Q: How can a small protein grip a surface that mixes greasy methionines with polar and charged side chains? The target is an avirulence protein from Gammaproteobacteria, or possibly one domain of it, and the binder is a 90-residue minibinder.

Target: MTDGMELCVAVAVGGESQTKGKGKARVFHVMPENRMAQWEIKDYIQKLKKDGYTAKVAIHGGDNTSDASMKKIMAINTVLQQLSVPVEFSAVGDGCKANGNGPLGAVVEEDGSVRFVTKLVT

Starting binder: MSKRRRRPLEAILQGKSWKEVLEKLKSVDPKKEDVLLALDLGEGNYILIIVQGGKVTVRRLKDSPDFEISPEEEKEVEKAMEAVRKRLNQ

Computed backbone of the complex, before any changes:
């Protein structure tokens, strides 16, 4: 039996800076039925850019056998392309953990960089 | 106890023209790599090409059931898939 999170996709957004001190990061956990998720991600990225950060993204999860999951991932990808935000990596087929303990996370480094990680839970 | 989850497929979803995606597909070693590639057909329609477990499959991700790709596009996709299949059989 699969858990209920197989369709869920995690989107980590990082804002890097060489002049503002610490960067910023947020991980979005998106179920396919969340019609607003790509717009919430867009808004966060636009705020990062307005505040002088350089945005980047990683995508992890979803289910490549589900049209709903893939349509959501592609809708997110479309927004990211429209914003010219680099996707450092994309990985599909492992779902996500809605409680924030899933495999995708972000580490905000003291030097203003953001590092995406895929092993946050033991 | 849940079943062990499969490793995620690396997905190449951005920044590539059709030509670049198909060239990447031709370079994939299906015996060693699991990857998902997306061909953007416009207007929310995609072809997903999945190389996993030594198999190559295609999924059409349509916003409309009436959306069709051109015969030329079909030919190019099939040509690239055939190249991967040949490599799988070597």

A: It has to cover the nonpolar atoms while supplying partners for the polar groups it takes out of water. The site includes a helical face running from the target's Asp67 past Met70 and Met74 to Gln81, a loop around Asn64, and a strand from Ser90 to Val92. All structures and binding effects here are computed predictions, not measurements. Each candidate is compared with the reference, the best design up to that point.

Q: What does Pro8Lys/Gln14Glu do to the starting binder?

A: It comes out behind in the prediction. In the reference, the binder's loop residue Pro8 rests against the target's Ala91, while Gln14, on the first strand, hydrogen-bonds to Asn77 and touches Gln81. The candidate cannot be placed reliably, so its contacts are unknown. Losing proline's rigidity or putting a charge against the target helix could each be responsible.

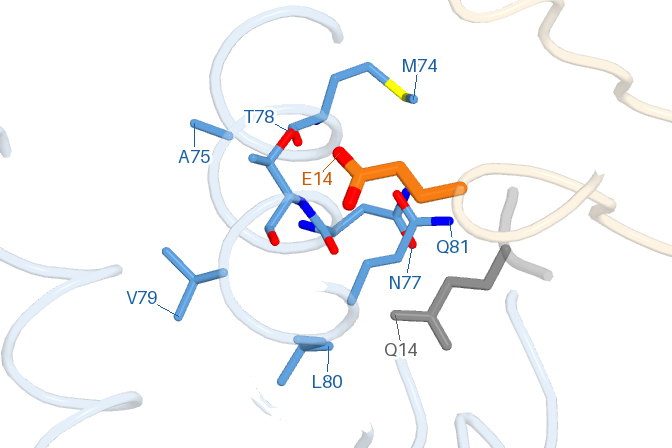
Gln14Glu is laid onto the earlier pose near the target's Met74, Asn77, Thr78 and Gln81, with the old side chain gray, the new one orange and target residues blue. Each close-up shows one of several predicted models, with close polar atoms joined by dashes; the discussion ignores those that don't recur across predictions.

Q: And Leu13Ala/Leu48Ser?

A: This is expected to be a much weaker binder, and its position on the target is uncertain. The binder's Leu48, on the third strand, lies against the target's Met70 in the reference, whereas Leu13, on the first, has no lasting contact. Shrinking both removes nonpolar bulk that may support the binder's own sheet as well as the interface.

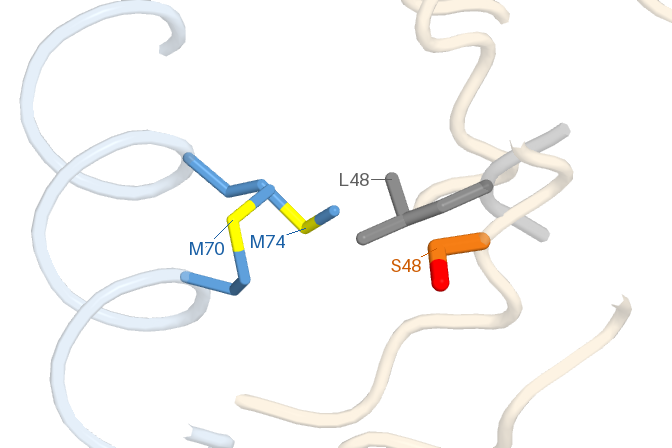
Leu48Ser is shown with the target's Met70 and Met74.

Q: What about Leu13Glu alone?

A: The prediction puts it behind. No dependable pose emerges, and since Leu13 has no steady partner on the target, lost contacts do not explain it. One inference, consistent with the alanine candidate, is that this leucine helps hold the strand in shape.

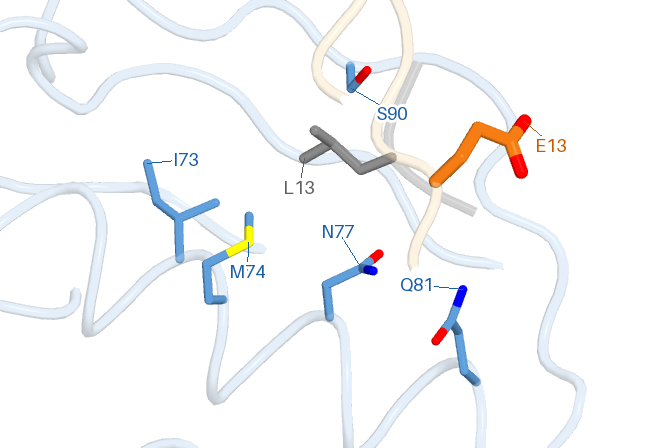
Leu13Glu is shown near the target's Ile73, Met74, Asn77, Gln81 and Ser90.

Q: How does Leu9Phe/Val58Lys fare?

A: It comes out about level, so the reference stays. Like the leucine, the binder's Phe9 sits in a loop against the target's Asn64, but it also touches Val92 and forms a backbone hydrogen bond with it. Position 58, on the fourth strand, has no steady target contact either way. The pose shifts: the binder's Ile12 reaches the target's Phe89, while Leu36 and Leu48 leave Met70 and Arg59 no longer leans on Thr65. Gains and losses may roughly cancel.

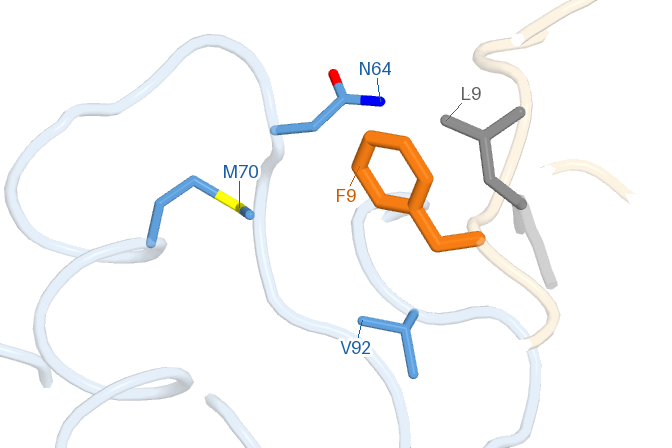
Leu9Phe is shown with the target's Asn64, Met70 and Val92.

Q: What happens with Leu9Trp/Tyr46Met?

A: It falls far behind in the prediction, with no trustworthy placement. In the reference, the binder's Tyr46, on the third strand, covers the target's Met74 and hydrogen-bonds to Thr78. Methionine has neither tyrosine's ring nor its hydroxyl. Tryptophan may also be too bulky beside the target's Asn64, even though phenylalanine is accommodated, so either change could be the cause.

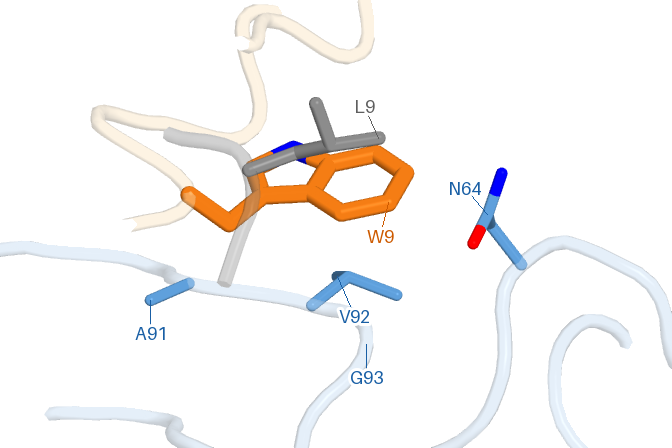
Leu9Trp is laid onto the earlier pose beside the target's Asn64, Ala91, Val92 and Gly93.

Q: And Arg59Leu/Leu61Lys, both on the fourth strand?

A: A much weaker binder is expected. The reference's Arg59 forms a salt bridge with the target's Asp67 and hydrogen-bonds to the backbone of Asn64 and Thr65, while Leu61 nestles against Asp67, Met70 and Lys71. The candidate has no reliable pose, but the chemistry suggests two problems: leucine cannot make arginine's polar bonds, and the new lysine brings a positive charge toward the target's methionine and lysine.

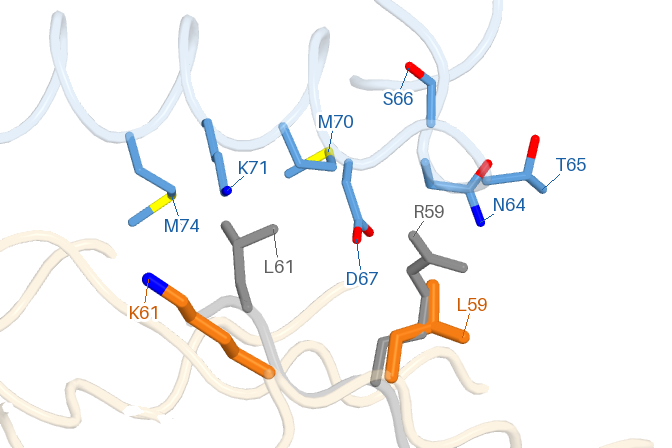
Arg59Leu/Leu61Lys is laid onto the earlier pose near the target's Asn64, Thr65, Asp67, Met70 and Lys71.

Q: Where does Ala11Pro/Leu48Glu land?

A: Far behind the reference in the prediction, with its docking unresolved. The binder's loop residue Ala11 only grazes the target's Ser90, while Leu48 touches Met70. Burying a carboxylate there would probably be costly, which fits the serine candidate, although proline also alters the backbone and neither change is isolated.

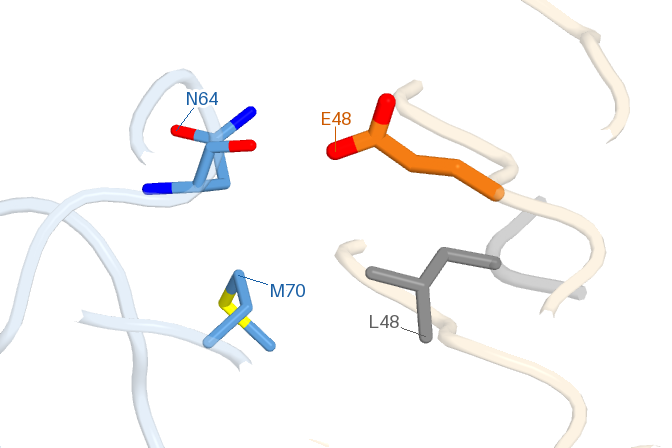
Leu48Glu is laid onto the earlier pose near the target's Asn64 and Met70.

Q: What does Ala83Ile do in the binder's second helix?

A: It is expected to be a stronger binder and becomes the reference. Neither side chain makes steady contact with the target, yet the pose shifts and the binder's Ile12 gains contact with the target's Val92. The effect appears indirect, perhaps through the larger side chain altering how the binder packs internally.

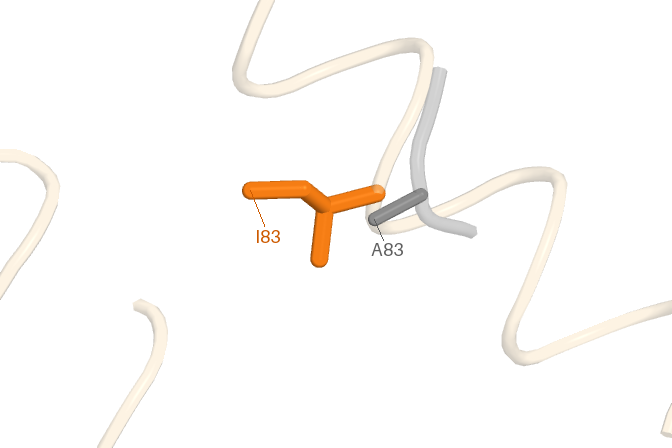
Ala83Ile is shown with the old binder laid onto the new pose and no target residue close enough to draw.

Q: And Glu10Asn/Gln14Phe?

A: This candidate comes out ahead in the prediction, and both changes join Ile83 in the reference. The binder's Gln14 has been hydrogen-bonding to the target's Asn77, Thr78 and Gln81. Phe14 gives up those bonds but spreads over all three residues and Met74, suggesting that broad nonpolar coverage suits this patch, as the earlier glutamate may not.

In the binder's loop, Glu10's backbone hydrogen bond to the target's Ser90 is lost, and Asn10 only brushes Ser90 and Ala91. The binder's Ile12 takes up a backbone bond to Ser90, and Glu20 bonds to Gln81. Meanwhile Leu36 loses the target's Met70 and Met74, and Leu48 loses Met70. Neither change can be credited alone.

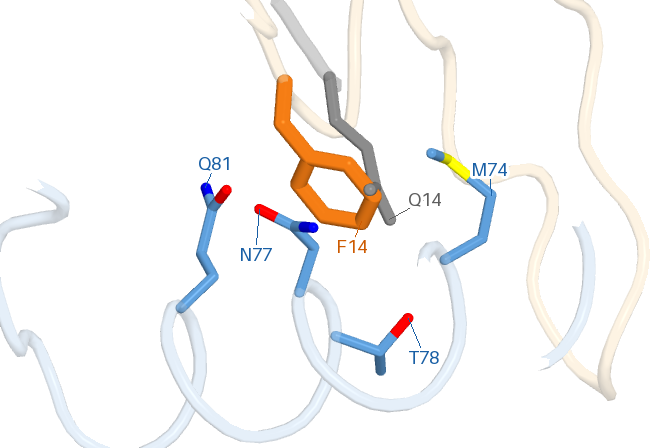
Gln14Phe is shown with the target's Met74, Asn77, Thr78 and Gln81.

Q: How about Asp40Glu, on the second strand?

A: It is expected to bind more weakly. The binder's Asp40 hydrogen-bonds to the target's Thr78, whereas glutamate makes only glancing contact. The charge is the same, so the extra methylene probably puts the carboxylate out of position.

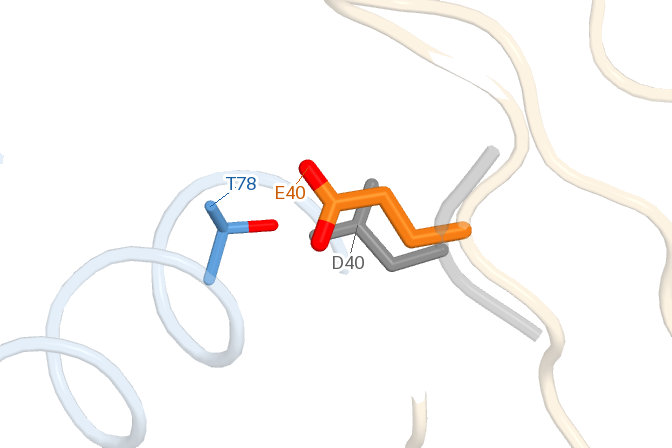
Asp40Glu is shown beside the target's Thr78.

Q: What comes of Glu33Lys/Glu43Asp?

A: The prediction is essentially unchanged, and neither change is kept. Both positions lie in binder loops, with no steady target contact before or after.

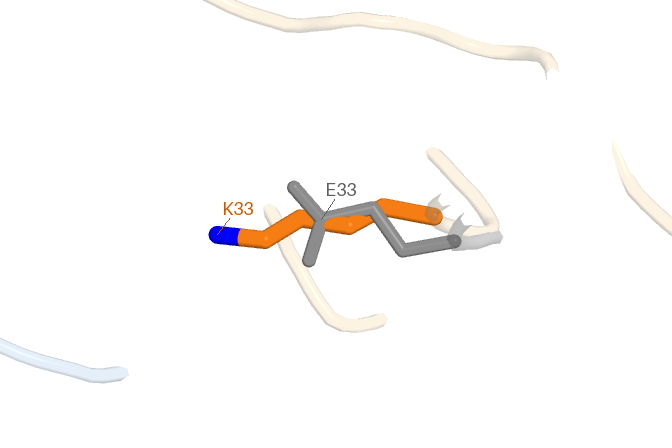
Glu33Lys, from the paired change, is shown with no target residue close enough to draw.

Q: And Glu33Lys by itself?

A: It also comes out level and is left out. This binder position still has no regular partner on the target, which probably explains why even a charge reversal matters so little.

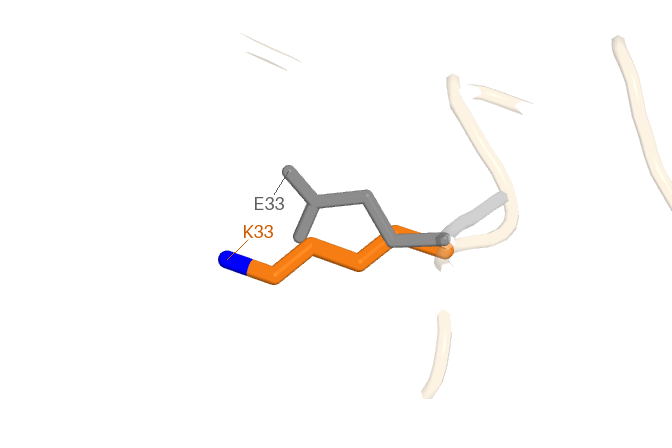
Glu33Lys alone is shown with no target residue within drawing range.

Q: What about Asp40Gln/Arg59His?

A: The prediction places it far behind. The binder's Gln40 scarcely reaches the target's Thr78, losing aspartate's hydrogen bond. The reference's Arg59 bonds to the backbone of the target's Asn64 and Ser66 and forms a salt bridge with Asp67. His59, shorter and mostly uncharged, offers only a hydrogen bond to Asp67, and the pose shifts. Two polar anchors seem to be weakened at once, though their shares cannot be separated.

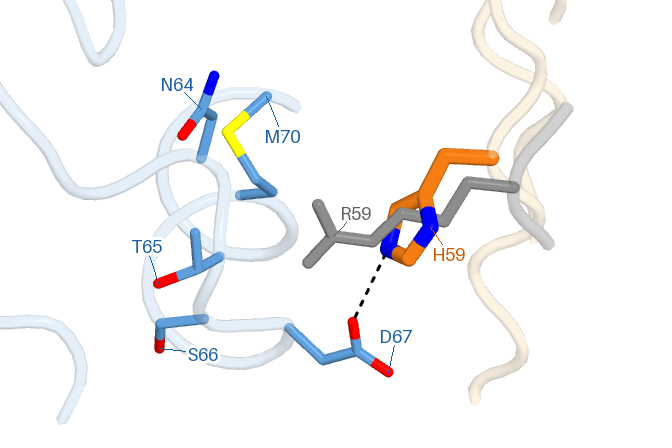
Arg59His is shown with the target's Asn64, Thr65, Ser66, Asp67 and Met70.

Q: How does Ala11Pro/Val58Lys turn out?

A: It is expected to be a stronger binder, and both changes are carried forward. The binder's Pro11 just grazes the target's Ser90, as alanine does, and Lys58 makes no steady contact. The gains lie elsewhere: the binder's Asn10 settles against the target's Ala91, and Leu36 regains Met70. Proline may stiffen the loop, but neither change is tested alone. Its tolerance here does point toward Leu48Glu as the problem in the earlier pairing, although the reference has since changed.

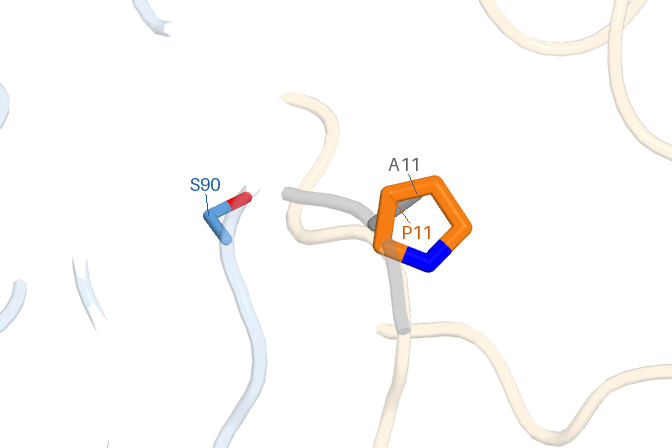
Ala11Pro is shown beside the target's Ser90.

Q: And Pro8Glu/Ala38Arg?

A: That pair is expected to be a much weaker binder, with no credible pose. In the reference, the binder's Pro8 lightly touches the target's Ala91 and Val92, and Ala38, on the second strand, sits against Met74. A long, charged arginine probably cannot fit where a methyl group meets methionine. Losing proline could contribute too, as it may in the Pro8Lys candidate.

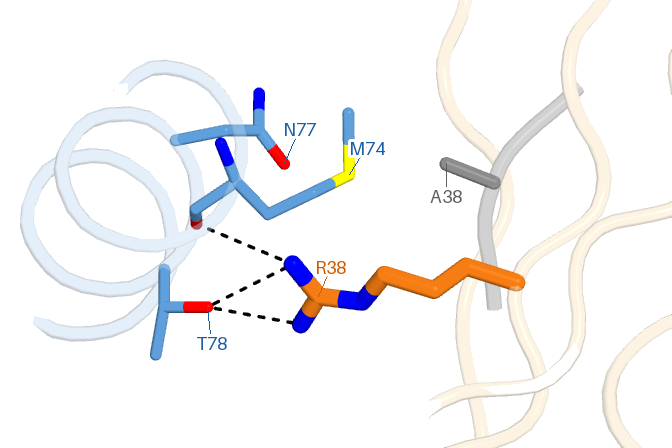
Ala38Arg is shown near the target's Met74, Asn77 and Thr78.

Q: What does Leu36Met do?

A: It comes out behind in the prediction. Both side chains reach from the binder's second strand to the target's Met70. Elsewhere, the binder's Ile12 gains contact with Met74 and Leu9 loses Val92. That exchange does not clearly explain the result, though branched leucine may fit more snugly than flexible methionine.

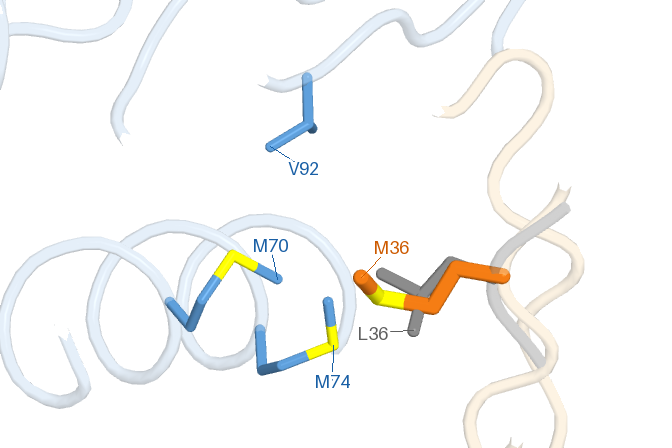
Leu36Met is shown with the target's Met70, Met74 and Val92.

Q: Which design is best overall?

A: The one carrying Glu10Asn/Ala11Pro/Gln14Phe/Val58Lys/Ala83Ile. It is expected to be a much stronger binder than the starting design, and its interface is predicted with confidence.

Final binder: MSKRRRRPLNPILFGKSWKEVLEKLKSVDPKKEDVLLALDLGEGNYILIIVQGGKVTKRRLKDSPDFEISPEEEKEVEKAMEIVRKRLNQ

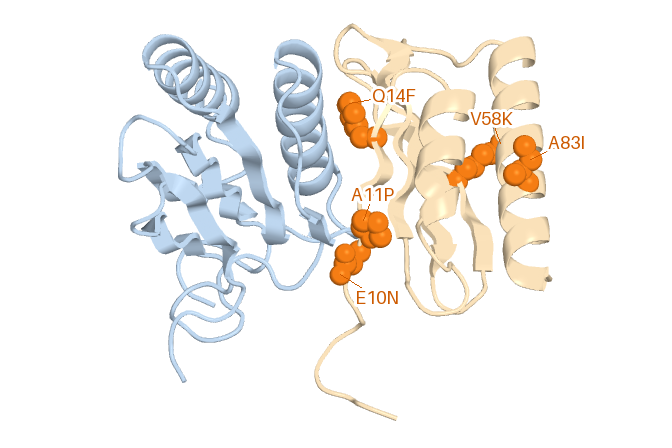
The final complex shows the target in pale blue and the binder in pale orange, with side chains that differ from the start as orange spheres.

Q: What does this target want from a binder?

A: The predictions favor nonpolar cover for the target's two methionines. The binder's Leu36 and Leu61 meet Met70, while small Ala38, Leu48 and aromatic Phe14 and Tyr46 surround Met74.

Around that patch, they favor polar groups with the right reach: the binder's Arg59 for the target's Asp67 and the backbone of Asn64, short Asp40 and the Tyr46 hydroxyl for Thr78, and Glu20 for Gln81. Backbone hydrogen bonds from the binder's Leu9, Ile12 and Lys62 fasten it to the target's Val92, Ser90 and Lys71, respectively. Binder residues without steady target contact also count, with Leu13 and Ile83 both favored.

The predictions argue against lengthening the binder's Asp40, making Leu13 acidic or exchanging Leu36 for methionine. Less certainly, because the evidence comes from paired changes, they discourage replacing Pro8, Tyr46 or Arg59, and putting charged or small polar side chains against the target's methionines.